# Side-chain preferences of a minibinder against a pentapeptide repeat protein

The target was a pentapeptide repeat protein from Dulcicalothrix desertica.

Target sequence: MQNADLEDANLQGANLSQANLQQADLEKANLQGANLQRANLINANLEKANLQSANLQQANMQRADLEDTNLTGANISGANLQGADFEDTIMPDGTVRRR

Starting minibinder: DDYEQSKKILLQVIKNFAKKNGLSKKDEDKFLAIGAKQFDALSKDIKDDSKLMSALISFIKVFQPEMKKFLKKKRQ

The two are predicted to dock like this:
Amino acid sequence: MQNADLEDANLQGANLSQANLQQADLEKANLQGANLQRANLINANLEKANLQSANLQQANMQRADLEDTNLTGANISGANLQGADFEDTIMPDGTVRRR
Amino acid sequence: DDYEQSKKILLQVIKNFAKKNGLSKKDEDKFLAIGAKQFDALSKDIKDDSKLMSALISFIKVFQPEMKKFLKKKRQ
């Protein structure tokens, strides 16, 4: 089974709870307000994605690419972010994390 | 309507594939029709939003390689 190519997709408000998005290409995707609770985002490419106000509670984001990603207002409680790339990432509190 | 959102996402995915790979309008329209028909059949009885999106993701994982295989054969 191949990885999903969802580059530039408009997923605003989508219910993606527990979705298998491992290694998905979500570059520049609009995920504003999406429900990603417990989603599998291991190795996903989220570079330049809009995750404003997304629910990422308990999501597995190990080694996800979050470069230039906007997480403003997102809920990352319990998310696994080990090895994720935070270059120029806007964190949930609005601060920019450069590494 | 969650079904309408899922279908819009699918069609966007196919259009993005067409743009990235330089598909003719004829081939793009063919994949739009096939994709819509196949996803409609797969999803018509799904009412749970999370199951509908999971079905969409699973469908995309299968349909995108099918489009790639078609292009490789046509361009050989």
């Amino acid at each position: 089974m191949q990885n999903a190519d969802l580059e530039d997709a408009n997923l605003q408000g989508a219910n993606l709870s527990q979705a298998n998005l491992q290694q998905a290409d979500l570059e520049k995707a609009n995920l504003q307000g999406a429900n990603l609770q417990r989603a599998n985002l291991i190795n996903a490419n989220l570079e330049k994605a809009n995750l404003q106000s997304a629910n990422l509670q308990q999501a597995n984001m190990q080694r996800a690419d979050l470069e230039d990603t906007n997480l403003t207002g997102a809920n990352i409680s319990g998310a696994n972010l080990q090895g994720a790339d935070f270059e120029d990432t806007i964190m949930p509190d609005g601060t920019v994390r450069r590494r | 309507d969650d079904y309408e959102q899922s279908k819009k996402i699918l069609l966007q995915v196919i259009k993005n594939f067409a743009k990235k790979n330089g598909l003719s309008k004829k081939d793009e329209d063919k994949f739009l029709a096939i994709g819509a028909k196949q996803f409609d059949a797969l999803s018509k009885d799904i009412k749970d939003d999370s199951k509908l999106m999971s079905a969409l993701i699973s469908f995309i994982k299968v349909f995108q390689p099918e489009m790639k295989k078609f292009l490789k054969k046509k361009r050989q």

All structures and binding changes described here came from a computational model, and none was measured.

## Helix 1 and the target's backbone

The first step changed the binder's glutamine 5 to histidine and glutamine 12 to arginine, and was predicted to bind far more loosely than the running best, then the starting design. His5 traded a hydrogen bond to the backbone of target Gln12 for one to Asn10, and rested against the target's Leu11 and Ala14. Arg12 left the backbone of target Asn10 for that of Asp8, also forming a salt bridge there. These plausible contacts did not explain the loss.

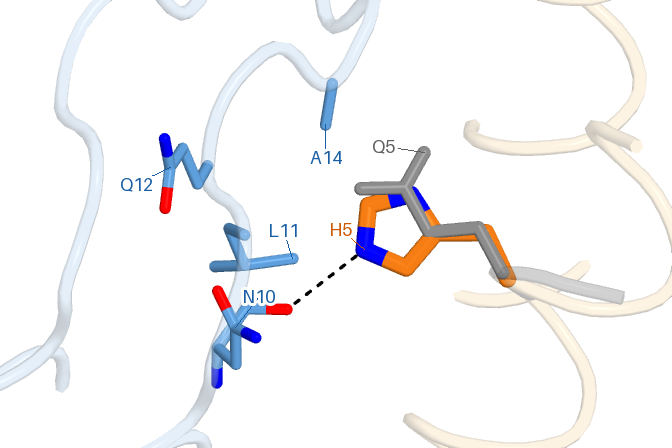
Glutamine 5 to histidine near target Asn10, Leu11, Gln12 and Ala14, with the old side chain gray, the new one orange and target residues blue. Each close-up shows one of several predicted models, with close polar atoms joined by dashes; only those that persist from model to model count as bonds in the text.

With glutamine 12 to serine and lysine 61 to glutamine, predicted affinity declined. The short Ser12 found no stable partner. Gln61, in helix 3, still lay against the target's Met1, Gln2 and Ala4 but lost the hydrogen bond to its Asn20 backbone. Either missing bond could have contributed.

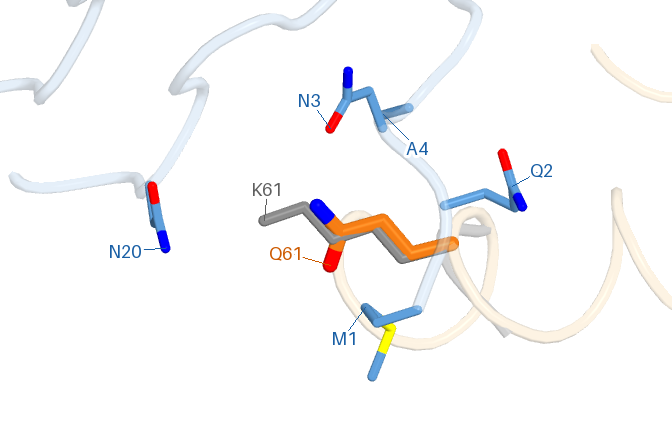
Lysine 61 to glutamine near target Met1, Gln2, Ala4 and Asn20.

Changing glutamine 5 to phenylalanine and asparagine 16 to tyrosine was expected to weaken the complex greatly. Phe5 covered the target's Leu11 and Ala14, but its ring could not hydrogen-bond. Tyr16 touched and bonded to target Glu7, replacing the asparagine's bond to that residue's backbone. Aromatic bulk seemed a poor exchange for amides bonded to the main chain.

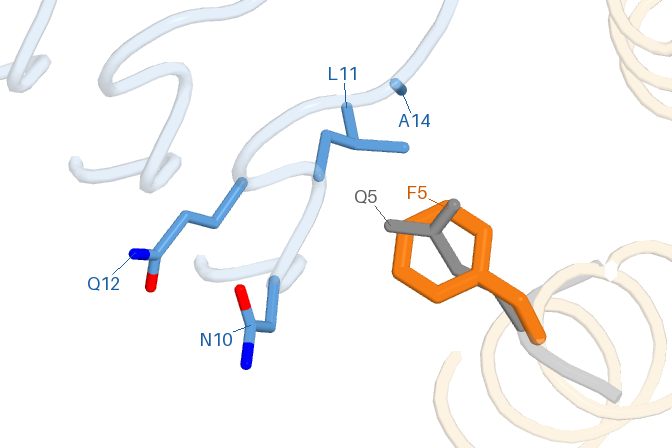
Glutamine 5 to phenylalanine near target Leu11, Gln12 and Ala14.

## Helix 3 along the target's surface

When serine 50 to asparagine and isoleucine 57 to threonine were introduced, modelled binding weakened sharply. No reliable bound arrangement emerged. Ser50 had only grazed the target, whereas Ile57 had sat against its Leu16 and Leu21, a hydrophobic patch that a smaller, polar threonine would probably cover poorly.

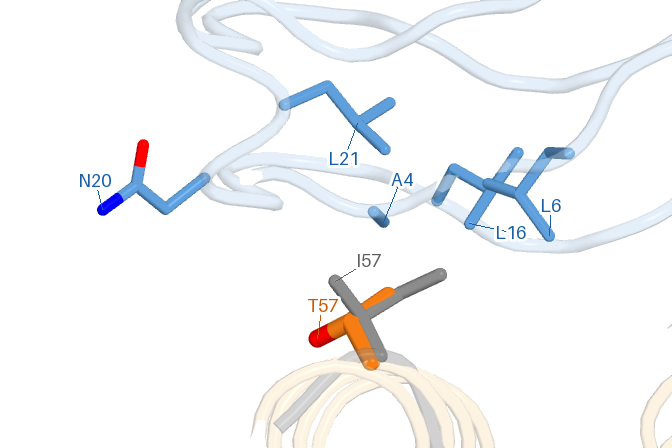
Isoleucine 57 to threonine, overlaid on the earlier pose, near target Leu16 and Leu21.

After valine 13 to alanine, aspartate 49 to proline and lysine 61 to methionine, the predicted grip was much looser. Ala13 remained marginal, and Pro49 largely withdrew from target Asn15, although the binder's Ser50 moved against it. Met61, lacking lysine's amino group, lost the bond to target Asn20 and retained only Ala4 as a partner.

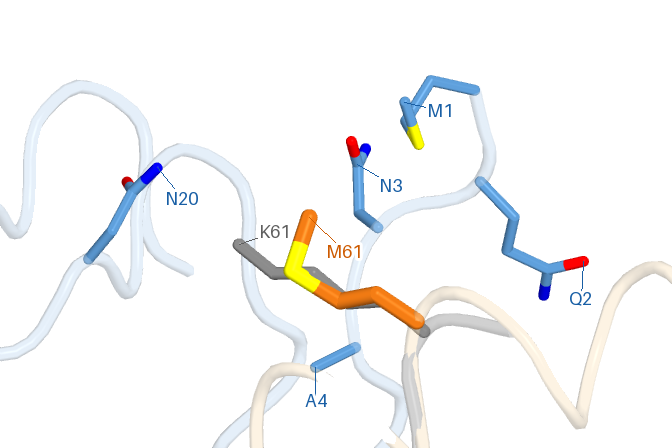
Lysine 61 to methionine near target Met1, Gln2, Ala4 and Asn20.

## The surfaces around target Asp8 and Ala19

Glutamine 12 to isoleucine with serine 50 to leucine gave a binder predicted to be far looser than the running best. Ile12 exchanged the backbone bond to target Asn10 for nonpolar contact with Ala9, and Leu50 reached target Ser17. The binder's Lys61 and Gln64 also lost packing. Both sites may have been too polar to reward hydrocarbon side chains.

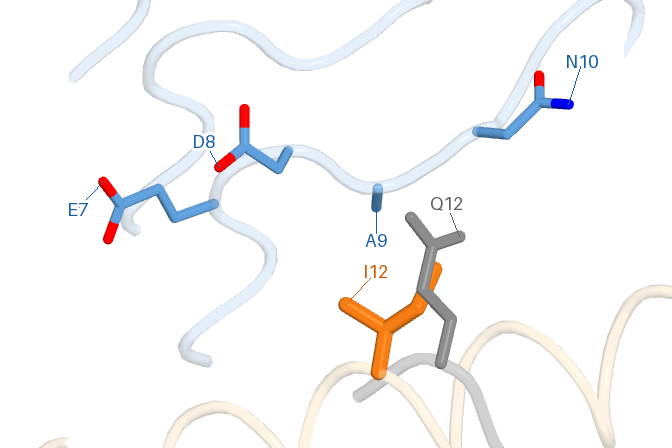
Glutamine 12 to isoleucine near target Asp8, Ala9 and Asn10.

For glutamine 12 to lysine with serine 54 to valine, predicted affinity improved, and this variant became the running best. Lys12 gave up the bond to target Asn10 but lay along Asp8 and Ala9, forming a salt bridge with Asp8. Val54 settled against target Ala19, which serine had only brushed. The binder's Gln5 gained a bond to the Asn10 backbone, while its Lys61 and Gln64 lost some packing. Charge pairing and added nonpolar contact were both plausible causes, though arginine had made the same salt bridge in a variant that fared badly.

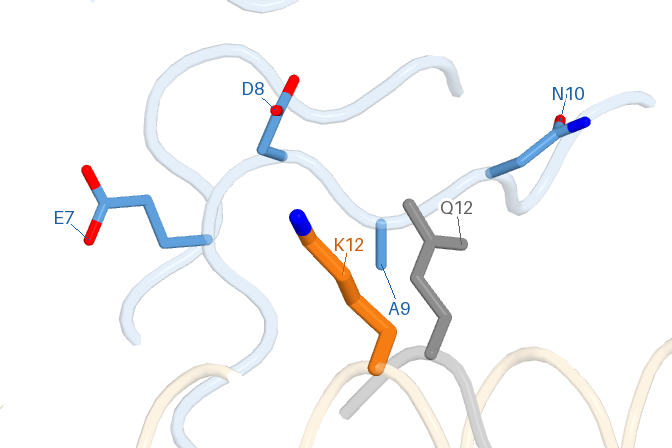
Glutamine 12 to lysine near target Asp8, Ala9 and Asn10.

## The edges of the interface

Glutamine 5 to tyrosine with proline 65 to threonine was expected to weaken the complex severely. The model could not place this binder with confidence. Gln5 had bonded to the target's backbone at both Asn10 and Gln12, which a rigid ring was unlikely to reproduce, and Pro65 had touched target Gln2.

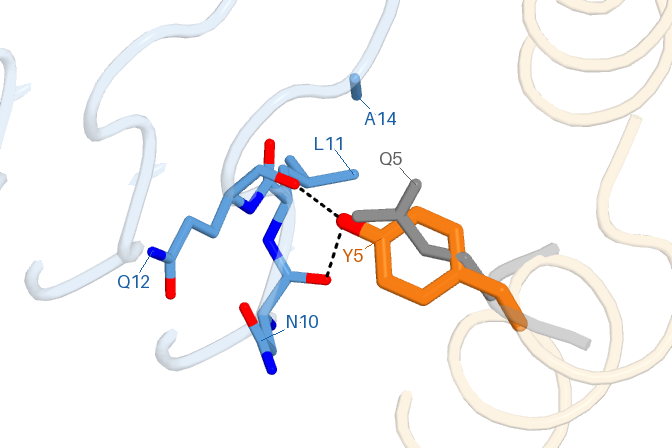
Glutamine 5 to tyrosine near target Asn10, Leu11, Gln12 and Ala14.

With isoleucine 60 to alanine, glutamine 64 to isoleucine and proline 65 to valine introduced, predicted binding fell steeply. The bound position was again uncertain. Alanine offered less surface for target Ala4, isoleucine could not replace Gln64's bonds to the backbone of target Asn3 and Asp5, and the proline beside target Gln2 was gone.

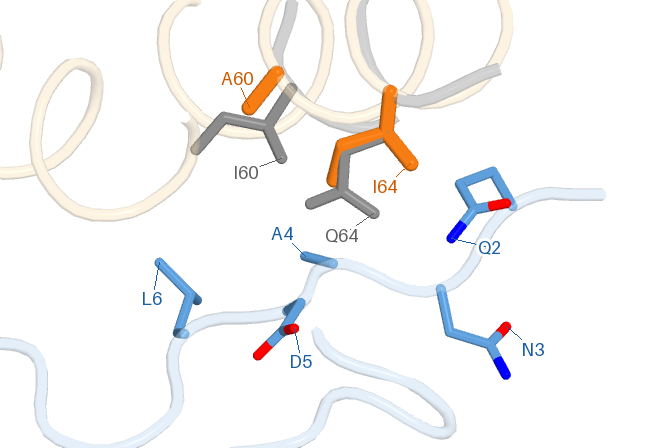
Isoleucine 60 to alanine and glutamine 64 to isoleucine, overlaid on the earlier pose, near target Asn3, Ala4 and Asp5.

## Helix 1 from target Leu11 to the acidic patch

Following isoleucine 9 to valine, leucine 11 to valine and serine 58 to asparagine, the modelled grip was tighter, and all three substitutions entered the running best. Val9 kept isoleucine's contact with target Leu11, while binder positions 11 and 58 had no lasting target contact before or after. Elsewhere, the binder's Ser50 gained a backbone hydrogen bond to target Asn15, and its Gln64 regained packing on target Asp5. The benefit may have come indirectly, through a small adjustment in fit.

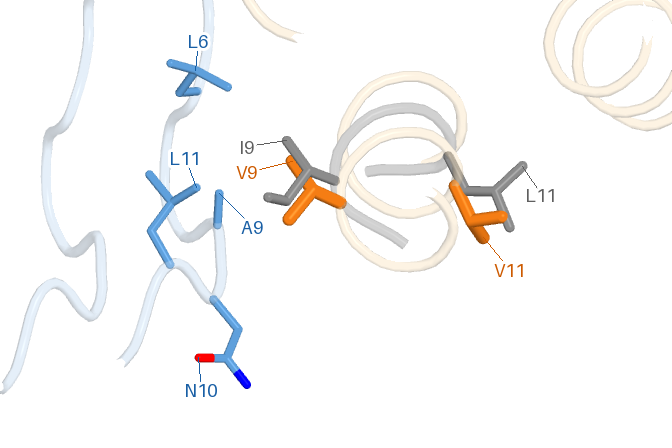
Isoleucine 9 to valine and leucine 11 to valine near target Leu6, Ala9 and Leu11.

Glutamine 5 to valine, lysine 20 to arginine and valine 54 to asparagine yielded a binder predicted to be much looser than the running best. Arg20 preserved the salt bridges to target Asp5 and Glu7, so suspicion fell on the other two. Val5 lost both backbone bonds, and polar Asn54 abandoned the packing on target Leu16 and Ala19. The binder's Met53 slid from target Leu11 and Ala14 to Asn15, where its Ser50 lost a bond and its Asp2 gained one.

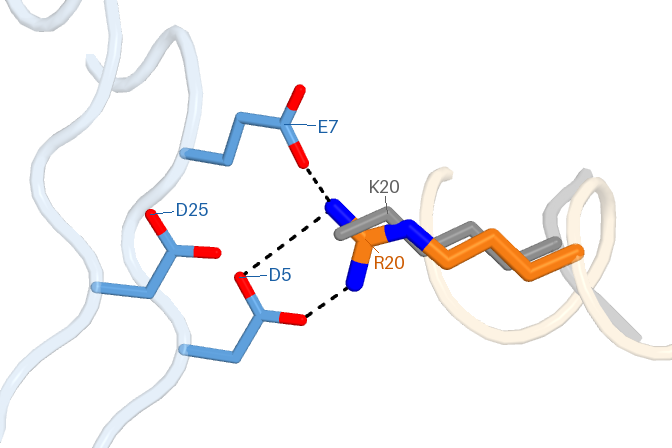
Lysine 20 to arginine near target Asp5, Glu7 and Asp25.

For glutamine 5 to tyrosine with lysine 20 to serine, computed affinity dropped markedly. No dependable complex was obtained. Besides the loss of Gln5's amide, a short, neutral serine could not maintain the salt bridges to target Asp5 and Glu7.

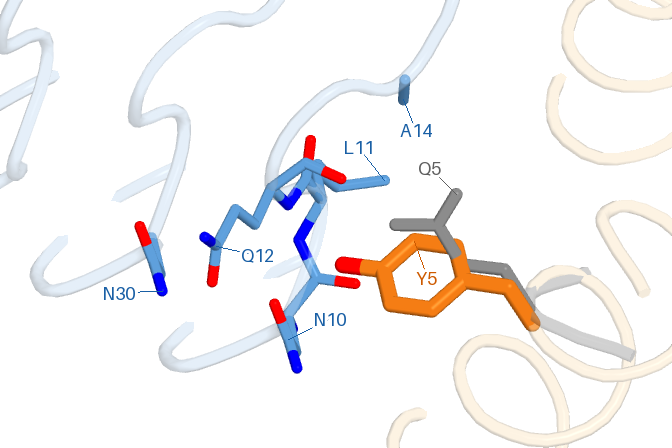
Glutamine 5 to tyrosine, overlaid on the earlier pose, near target Asn10, Leu11 and Gln12.

## Helix 3 and the target's leucines

Lysine 20 to threonine, isoleucine 57 to lysine and lysine 61 to glutamate were together expected to weaken the complex greatly. The placement was unresolved, but each carried a likely cost. Thr20 removed the charge facing target Asp5 and Glu7, Lys57 put one where isoleucine had met target Leu6 and Leu21, and Glu61 could not donate a hydrogen bond to the backbone of target Asn20.

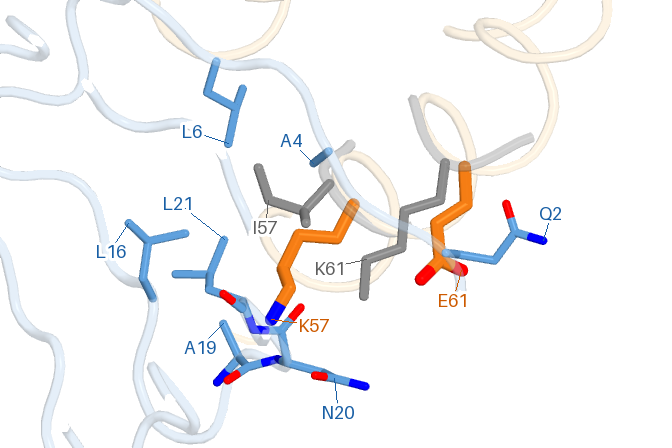
Isoleucine 57 to lysine and lysine 61 to glutamate, overlaid on the earlier pose, near target Ala4, Leu6, Asn20 and Leu21.

When glutamine 5 to histidine, valine 9 to leucine and methionine 53 to tyrosine were introduced, predicted binding weakened. His5 kept the bond to target Asn10 but not to Gln12, and Leu9 added contact with target Ala9. Tyr53 met target Ala14 and Asn15, leaving the Leu11 and Leu16 that methionine had spanned. The binder's Ile57 reached target Leu16, but its Ser50, Val54 and Ile60 lost contacts, suggesting that the bulkier residues shifted helix 3.

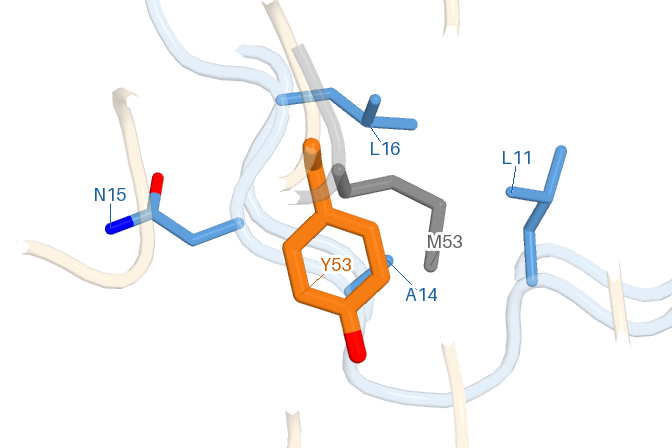
Methionine 53 to tyrosine near target Leu11, Ala14, Asn15 and Leu16.

With methionine 53 to isoleucine and glutamine 64 to lysine, the predicted grip was far looser. The model settled on no trustworthy arrangement. Branched isoleucine may have lacked methionine's flexible reach across target Leu11, Ala14 and Leu16, and lysine removed the amide bonded to the backbone of target Asp5.

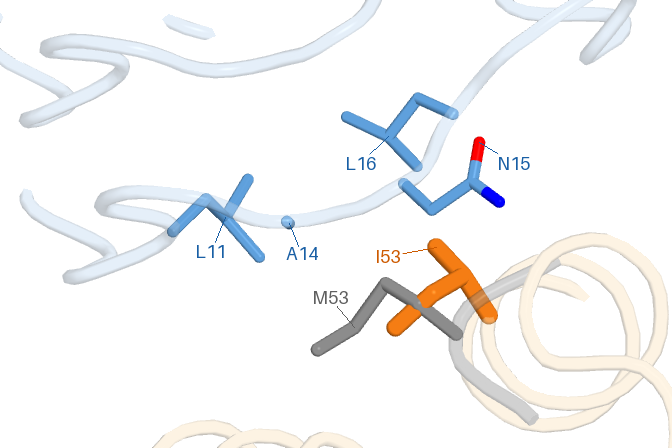
Methionine 53 to isoleucine near target Leu11, Ala14 and Leu16.

Glutamine 5 to glutamate, serine 50 to aspartate and valine 54 to alanine produced a binder predicted to be far looser than the running best. Glu5, similar in shape to glutamine but lacking its hydrogen-bond donor, lost stable contact with the target. Asp50 kept the backbone bond to target Asn15, while Ala54 only skimmed target Leu16 and Ala19, presumably being too small.

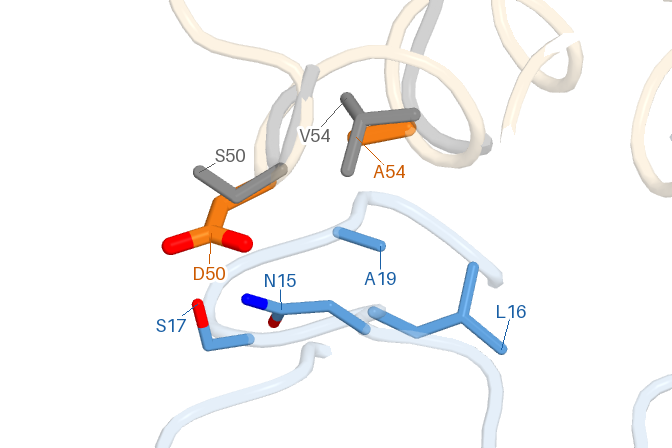
Serine 50 to aspartate and valine 54 to alanine near target Asn15, Leu16 and Ala19.

## What the target asked of a binder

The best design overall came from the tenth step and carried Val9, Val11, Lys12, Val54 and Asn58. It was predicted to bind far better than the starting design, with a confidently modelled interface.

Final sequence: DDYEQSKKVLVKVIKNFAKKNGLSKKDEDKFLAIGAKQFDALSKDIKDDSKLMVALINFIKVFQPEMKKFLKKKRQ

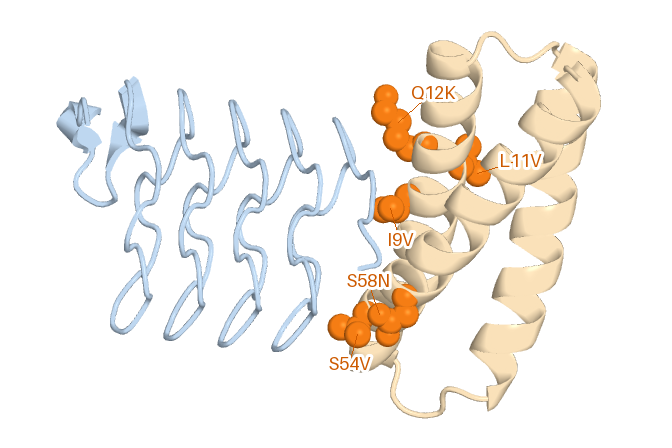
The final complex, with the target pale blue, the binder pale orange and side chains that differ from the start as orange spheres.

Because substitutions were always combined, preferences at individual positions remained inferences. The predictions favored amides at binder positions 5, 16 and 64, bonded to the target's backbone, and every variant that replaced Gln5 fared worse. They favored lysines at 12 and 20, facing the target's Asp8 and its Asp5 and Glu7 respectively, and at 61, reaching the Asn20 backbone. The binder's Val9, Met53, Val54, Ile57 and Ile60 supplied moderately sized nonpolar cover for the target's leucines and alanines, with Ser50 bonded to target Asn15 alongside. The changes to avoid, on these predictions, were aromatic rings at 5, 16 or 53, loss of the backbone-bonding amides or the positive charges, and polar or undersized side chains at 54, 57 or 60.